User: A phenylalanine sits on a strand of a bacterial plasmid stabilization protein, in a site rich in acidic residues. That protein is the target for a 63-residue minibinder.

Target sequence: MSNFRIFETDEFKKKLDKLSAKNRKLITSKLKDYVYPQLKENPFWGTNVKKLNEYDPDTWRYRMGKYRIFYSIGKEDDIIYILTIEARKDAYKKKG

Starting binder: MTAREEIEELFRGIPRSMQRHILLTAARRRQLSPEERLAYALRLARGYAPYFSGADDASLREY

The predicted pose of the binder on its target:
Amino acid sequence: MSNFRIFETDEFKKKLDKLSAKNRKLITSKLKDYVYPQLKENPFWGTNVKKLNEYDPDTWRYRMGKYRIFYSIGKEDDIIYILTIEARKDAYKKKG
Amino acid sequence: MTAREEIEELFRGIPRSMQRHILLTAARRRQLSPEERLAYALRLARGYAPYFSGADDASLREY
């Protein structure tokens, strides 16, 4: 029975710090109350979860309203690395 | 600079838990030669390094 641990990367924290205080609080509340509990149970599958097959290293995306959260999974230690967050307005970037 | 030397340099900025993930992921590619696994480990290290700022896992916020 796995119990995943979530580590927020420096890049993710920097992205949050660039948001308005209002948006950062809303996002942080959603992460704590809904997203992280879901990912801790199963980071591979579920509502709003998609594996991005074109990337190496393997990357998953969680859709959270106007935002997309990208993460990787270290299965050896049951760790989820929250890599970054992007707004939909930035979705035209070369990332898929 | 050799692939091993570059990995060591990149690992200075990558938490030890992720270093372990990188090395084990590459090691599992048994169809690759040892040289090819080292090159794959380097590619993984290059991909992860931009997200992190240190080898200490304490540099990450655990939730």
């Amino acid at each position: 029975m796995s119990n995943f641990r979530i580590f927020e990367t420096d890049e993710f924290k920097k992205k949050l710090d660039k948001l308005s205080a209002k948006n950062r609080k809303l996002i942080t509340s959603k992460l704590k109350d809904y997203v992280y509990p879901q990912l801790k149970e199963n980071p591979f599958w579920g509502t709003n979860v998609k594996k991005l097959n074109e990337y190496d290293p393997d990357t998953w995306r969680y859709r959270m309203g106007k935002y997309r959260i990208f993460y990787s999974i270290g299965k050896e230690d049951d760790i989820i690395y929250i890599l970054t967050i992007e707004a939909r307005k930035d979705a035209y970037k070369k990332k898929g | 600079m050799t692939a091993r030397e570059e990995i060591e340099e990149l690992f200075r900025g990558i938490p030890r838990s992720m270093q372990r993930h990188i090395l084990l992921t590459a090691a599992r590619r048994r169809q690759l030669s040892p040289e090819e696994r080292l090159a794959y480990a380097l590619r993984l290290a290059r991909g992860y390094a931009p997200y992190f700022s240190g080898a200490d896992d304490a540099s990450l916020r655990e939730y």

How do they meet?

Expert: Every structure and binding outcome here is predicted from models of the complex, not measured. The binder's second helix meets target Glu76, Asp77 and Tyr81, its third reaches from target Asp56 to Glu11, and its tail follows the strand carrying that phenylalanine, Phe7. Each design is compared with the baseline, the best sequence so far.

User: Assess whether R28K damages binding.

Expert: It does; predicted binding suffers. Arg28, on the binder's second helix, lies against target Glu76 and forms a salt bridge with it. Lysine keeps the bridge without the packing, though that difference may not be the cause.

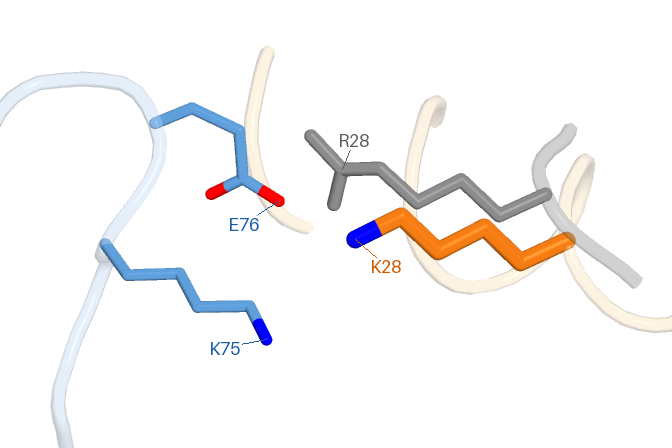
R28K beside target Lys75 and Glu76, with the old side chain gray, the new one orange and target residues blue. In every panel, a dashed line is a polar contact in that particular model; a bond that most other predictions lack is treated as absent in the text.

User: Is binding worse or better with R20E+L44Y+L60F?

Expert: Far worse, as modelled. Binder Arg20 originally pairs with target Asp77, while Leu44 and Leu60 touch target Pro57 and Phe7. The variant cannot be placed reliably. Charge repulsion and crowding by the new rings are both plausible.

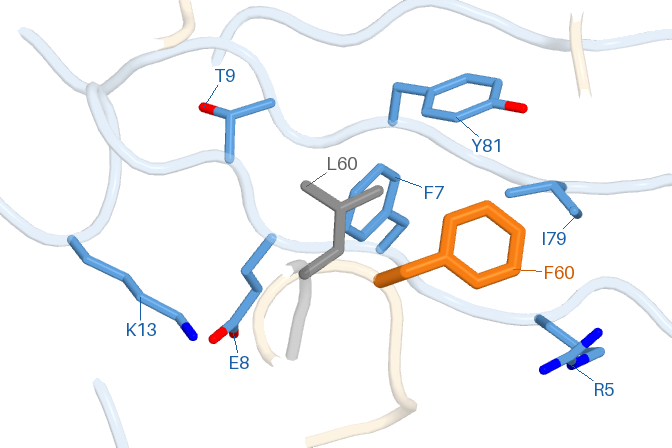
L60F among target residues including Arg5, Phe7 and Ile79.

User: Is L44F+F52Y+Y63K expected to enhance or reduce affinity?

Expert: It is expected to reduce it sharply. In the baseline, binder Leu44 meets target Pro57, Phe52 meets target Thr9, and Tyr63 lies against target Ile6, Glu8, Lys32 and Tyr36. Losing that terminal ring could matter, but the variant's placement is uncertain and no substitution is isolated.

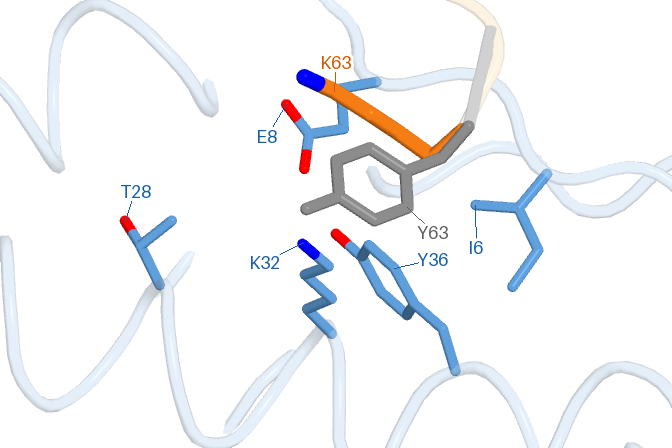
Y63K near target Ile6, Glu8, Lys32 and Tyr36.

User: Does the E62N variant hold the target more tightly?

Expert: Seemingly yes, by prediction, and it becomes the baseline. In the binder's tail, Glu62 touches target Phe7 and pairs with Arg5; the neutral asparagine instead hydrogen-bonds to target Lys40. Binder Pro15 and Phe52 now reach Phe7, and binder Arg29 pairs with target Asp56, while backbone bonds from Ser59 to target Lys13 and Tyr63 to target Ile6 disappear. The gain may come from this wider rearrangement.

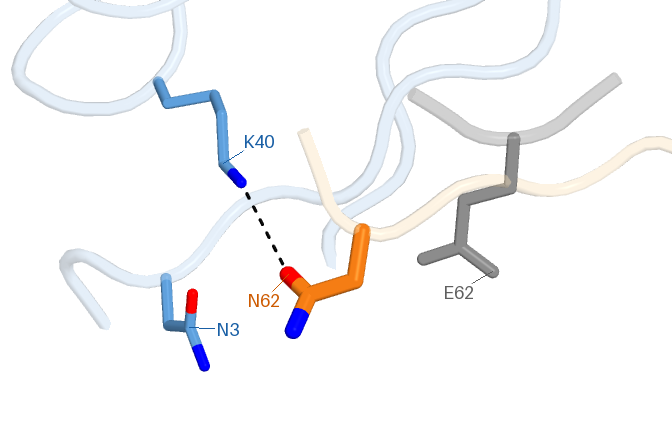
E62N near target Asn3 and Lys40, with the old binder laid onto the new pose.

User: Is R16P+A58R+S59N predicted to improve on the baseline?

Expert: Yes, greatly, and all three carry forward with E62N. Binder Ser59 rests against target Phe7. Asparagine keeps that contact and adds hydrogen bonds to target Asp10, Lys13 and the Glu8 backbone, as suits an amide that both donates and accepts. Binder Asn62 also settles against target Arg5. Positions 16 and 58 make no lasting contact before or after, but could influence the binder's shape, so the credit belongs to the set.

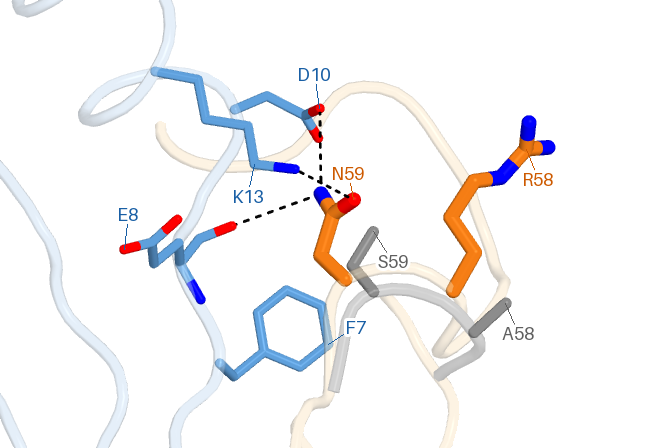
S59N and A58R near target Phe7, Glu8, Asp10 and Lys13.

User: Assess whether S53R harms binding.

Expert: It does; computed binding weakens. Binder Ser53, in the loop after the third helix, hydrogen-bonds to target Asp10 through both backbone and hydroxyl. Arginine loses the side-chain bond and brings positive charge near target Lys14, probably a poor trade. Binder Asn62 also leaves target Arg5.

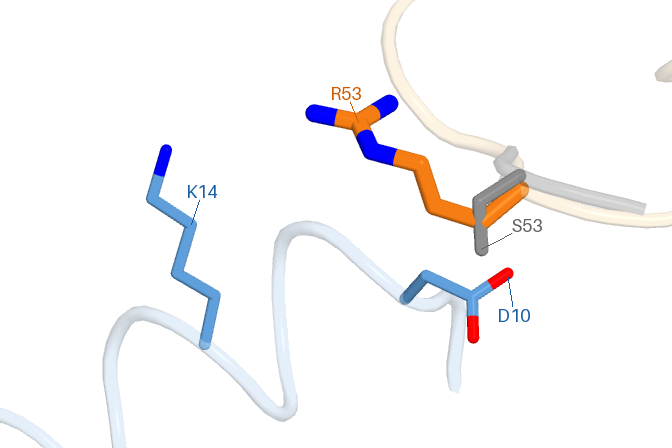
S53R beside target Asp10 and Lys14.

User: Is binding worse or better with N59A+R61Y+Y63W?

Expert: Much worse, in the prediction. Alanine still touches target Phe7 but drops Asn59's hydrogen bonds. Binder Tyr61 preserves the backbone bond to target Ile6, and Trp63 keeps similar packing but loses tyrosine's hydrogen bond to target Glu8. Binder Asn62 releases target Lys40, though His21 gains a backbone bond to target Glu76. The tail's lost polar contacts are a likely cost.

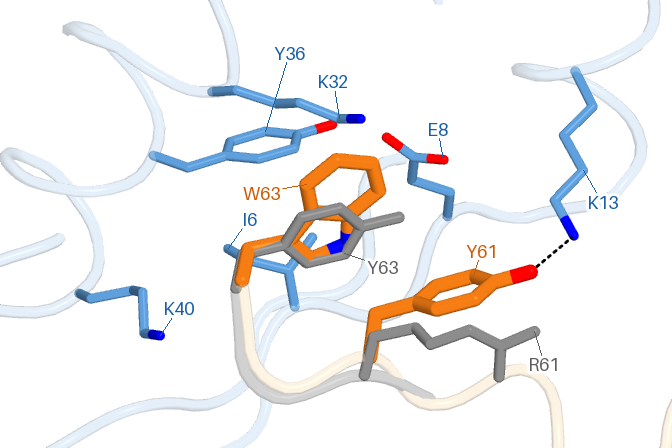
Y63W and R61Y near target Ile6, Glu8, Lys32, Tyr36 and Lys40.

User: Should I14M+N59S+N62E raise or lower affinity?

Expert: It is expected to lower it substantially. Binder Ser59 keeps only the contact with target Phe7, and Glu62 merely grazes target Arg5 and Lys40, which Asn62 engages. Loop position 14 stays off the interface. This again suggests that the tail asparagines matter, without separating them.

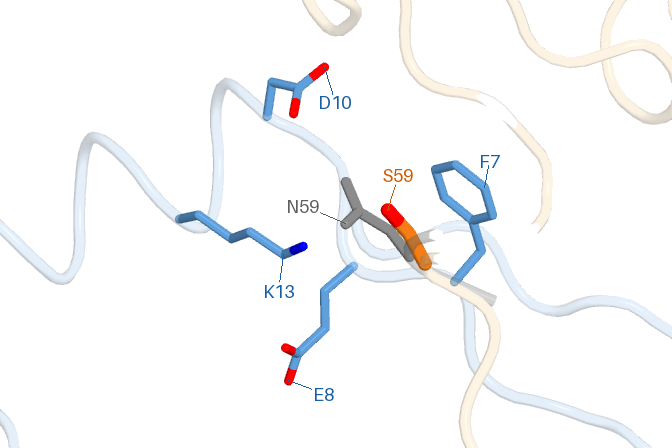
N59S beside target Phe7, Glu8, Asp10 and Lys13.

User: Does Y51L give a tighter hold?

Expert: Seemingly not; the modelled grip loosens greatly. On the binder's third helix, leucine retains tyrosine's contacts with target Thr9, Glu11 and Leu83 and its backbone bonds to Asp10 and Glu11. However, binder Tyr48 loses its packing and hydrogen bond with target Ser72, so the larger ring may help seat its neighbor.

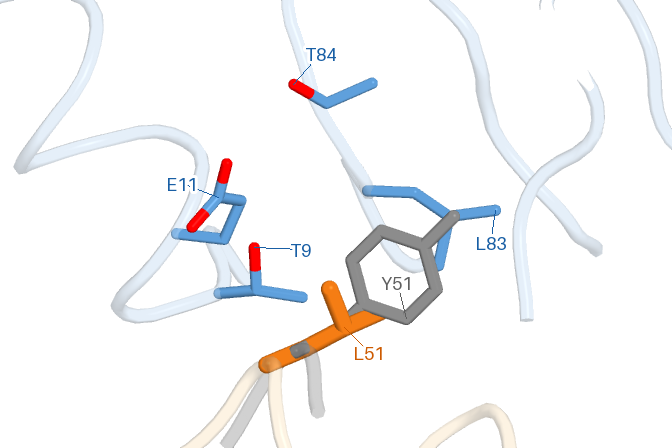
Y51L among target Thr9, Glu11, Leu83 and Thr84.

User: Is R43E+D56G+Y63H predicted to be an improvement?

Expert: No, a large step backward. Binder Arg43's salt bridge to target Asp56 vanishes with the charge reversal, and His63 gives up tyrosine's contacts with target Ile6, Glu8, Tyr36 and Lys40. The binder's own position 56 only brushes the target either way. The binder also shifts, parting Ser53 from target Asp10, so several losses may contribute.

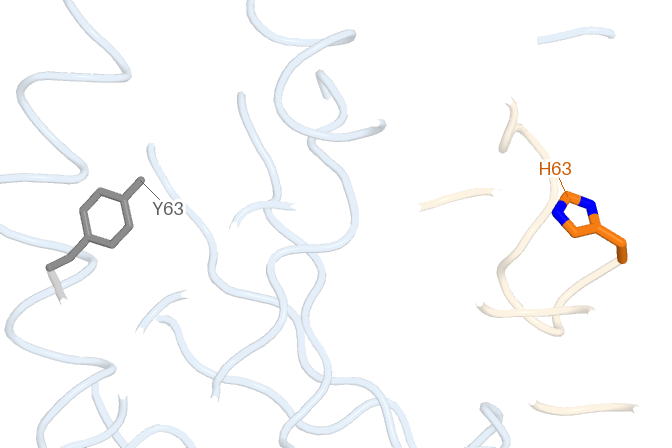
Y63H, with the old binder laid onto the new pose.

User: Assess whether R20Y damages binding.

Expert: It does; predicted binding suffers badly. Arg20, on the binder's second helix, forms a salt bridge with target Asp77. Tyrosine leans on target Glu76 instead, and binder Asn62 loses touch with target Arg5. A neutral ring appears a poor replacement for positive charge beside this acidic loop.

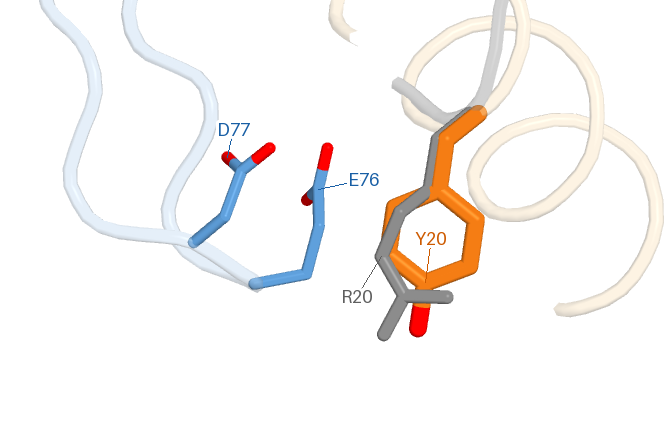
R20Y beside target Glu76 and Asp77.

User: Is binding worse or better with S17M+R28Y+L44W?

Expert: Far worse, as computed. In the baseline, binder Ser17 hydrogen-bonds to target Tyr81, Arg28 pairs with target Glu76, and Leu44 touches target Pro57. Added bulk may prevent the helices from seating, but there is no dependable bound arrangement to inspect.

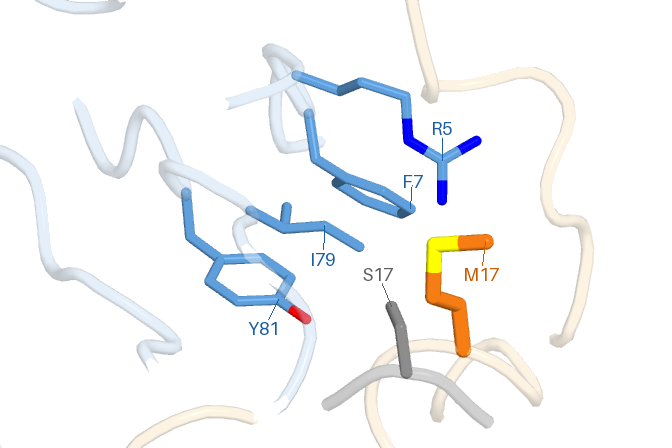
S17M near target Arg5, Phe7, Ile79 and Tyr81.

User: Is Y51E expected to enhance or reduce affinity?

Expert: The expectation is a steep reduction. Binder Tyr51 lies against target Thr9, Glu11 and Leu83, whereas the variant finds no convincing placement. Glutamate removes the ring and would probably be repelled by target Asp10 and Glu11.

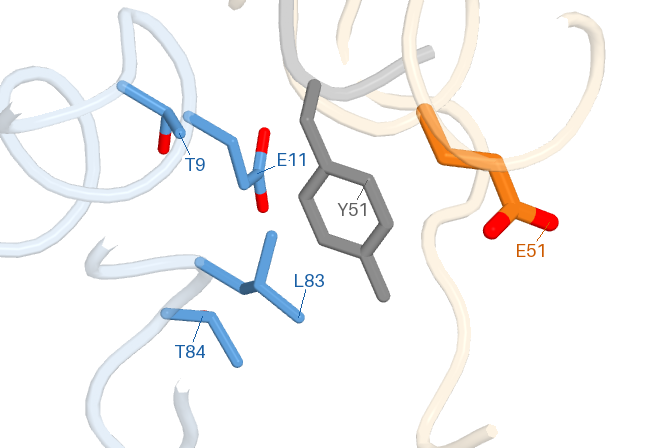
Y51E laid onto the earlier pose, near target Thr9, Glu11, Leu83 and Thr84.

User: Does the S17W variant hold on more tightly?

Expert: Seemingly not; its predicted grip is far looser. Ser17, early in the binder's second helix, bonds to target Tyr81 through backbone and side chain. With tryptophan, the binding geometry is unresolved. The spot probably suits a small polar residue.

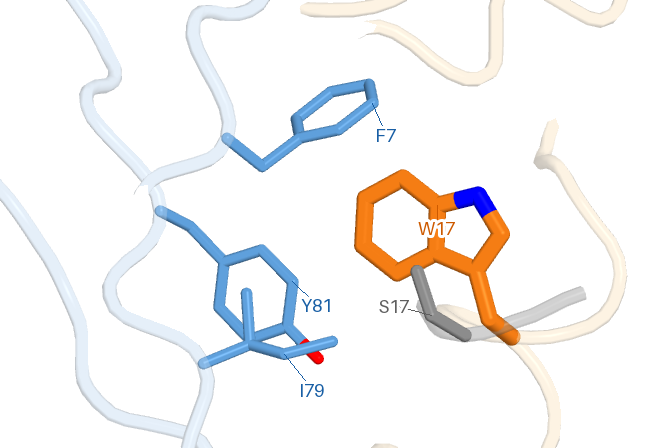
S17W near target Phe7, Ile79 and Tyr81.

User: Is R29E+Y40S+N59D predicted to beat the baseline?

Expert: No, it falls far behind. Binder Arg29 and Tyr40 hold target Asp56 by a salt bridge and a hydrogen bond, while Asn59 bonds to target Glu8, Asp10 and Lys13. None of the replacements keeps a stable contact, and binder Asn62 leaves target Arg5. New negative charges facing acidic residues, and serine's short reach, could all contribute.

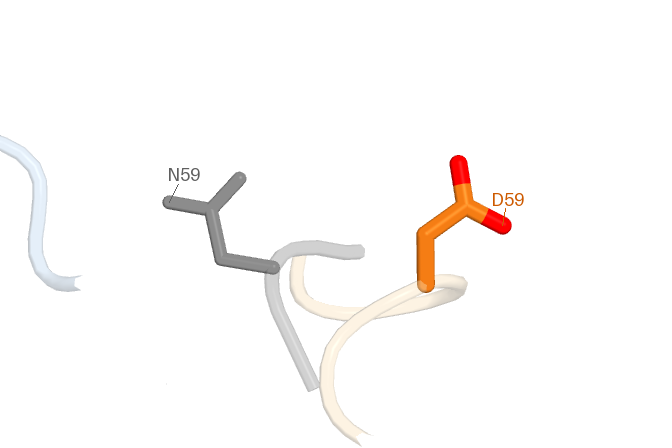
N59D, with the old binder laid onto the new pose.

User: Assess whether Y51N impairs binding.

Expert: It does, severely, in the model. Binder Tyr51's fit against target Thr9, Glu11 and Leu83 gives way to an uncertain placement. Asparagine is neutral, so repulsion cannot explain every loss here. Leucine, glutamate and asparagine all lack the large aromatic ring, the likeliest common cause.

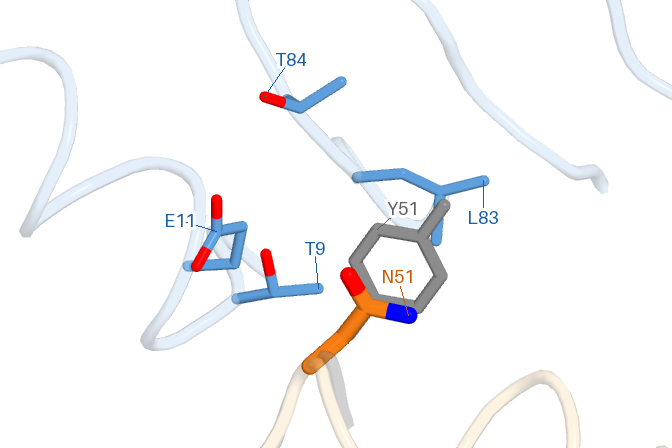
Y51N laid onto the earlier pose, near target Thr9, Glu11, Leu83 and Thr84.

User: Is binding worse or better with F52I?

Expert: It is predicted to be much worse. Both side chains at this binder loop position touch target Phe7 and Thr9, so local contacts don't explain it. Farther off, binder Ser17 loses a hydrogen bond to target Tyr81, and His21 loses its bond and packing with target Glu76, although Arg28 gains packing there. The flat ring may help position the second helix.

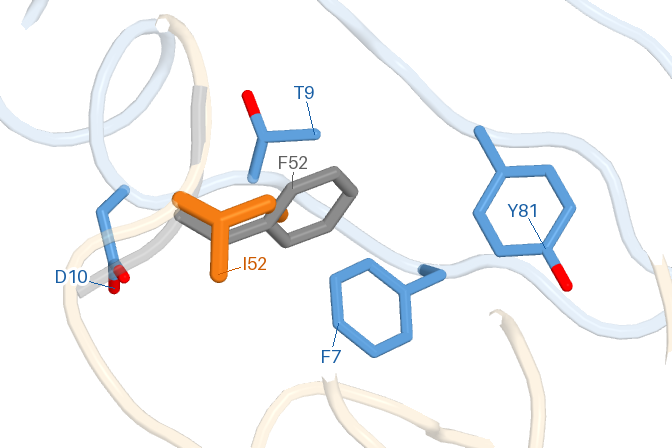
F52I among target Phe7, Thr9, Asp10 and Tyr81.

User: Should S53L+D57P+L60F enhance or reduce affinity?

Expert: A large reduction is expected. Binder Ser53 bonds to target Asp10, Asp57 touches target Phe7, and Leu60 nestles among target Arg5, Phe7 and Ile79. The variant has no trustworthy docked position. A missing hydroxyl, a stiffer backbone or a bulkier ring could each disturb the tail.

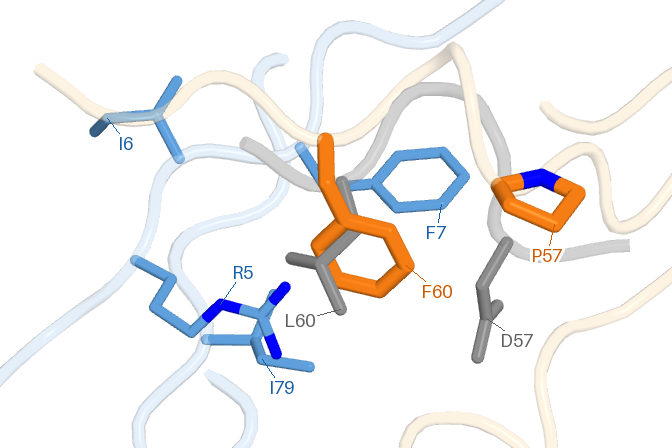
L60F and D57P near target Arg5, Ile6, Phe7 and Ile79.

User: Does R28G tighten the hold?

Expert: Seemingly not; the predicted grip stays similar, and the baseline stands. Glycine removes the salt bridge to target Glu76, and binder Arg43's bridge to target Asp56 also goes, so neither appears essential. Since deleting the side chain is tolerated, lost packing alone cannot explain why R28K fares worse.

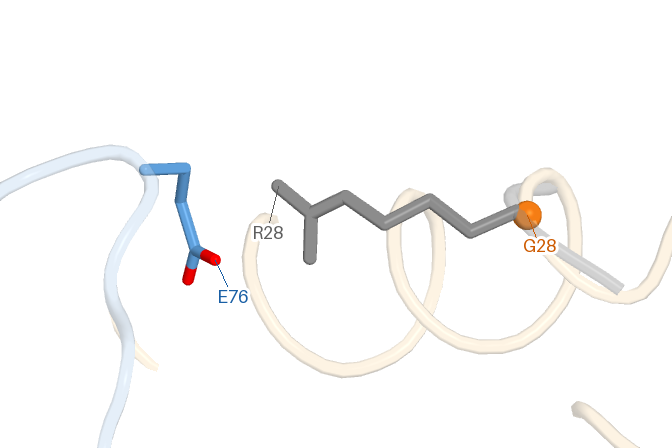
R28G beside target Glu76.

User: Which design is best overall?

Expert: R16P+A58R+S59N+E62N, which has a confidently modelled interface and is predicted to bind far better than the start.

Final sequence: MTAREEIEELFRGIPPSMQRHILLTAARRRQLSPEERLAYALRLARGYAPYFSGADDRNLRNY

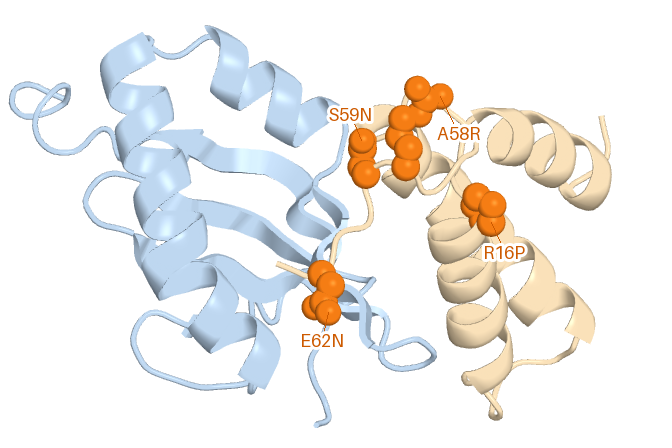
The final complex, with the target pale blue, the binder pale orange and the substituted side chains as orange spheres.

User: What does this target want from a binder?

Expert: The predictions favor surrounding target Phe7 with nonpolar groups, including binder Pro15, Phe52 and Leu60, while satisfying the polar groups nearby. In the binder's tail, that means serine at 53, neutral amides at 59 and 62, and probably tyrosine at 63, though the evidence for 59, 60 and 63 comes only from combined substitutions. They also favor aromatic rings at binder positions 51 and 52, a small hydrogen-bonding residue at 17 facing target Tyr81, and arginine at 20 facing target Asp77. Binder Arg28 appears dispensable, although lysine there is unfavorable.

They disfavor removing those rings, adding bulk at binder position 17, placing positive charge near target Lys14, and pointing acidic side chains toward target Asp10, Glu11, Asp56 or Asp77.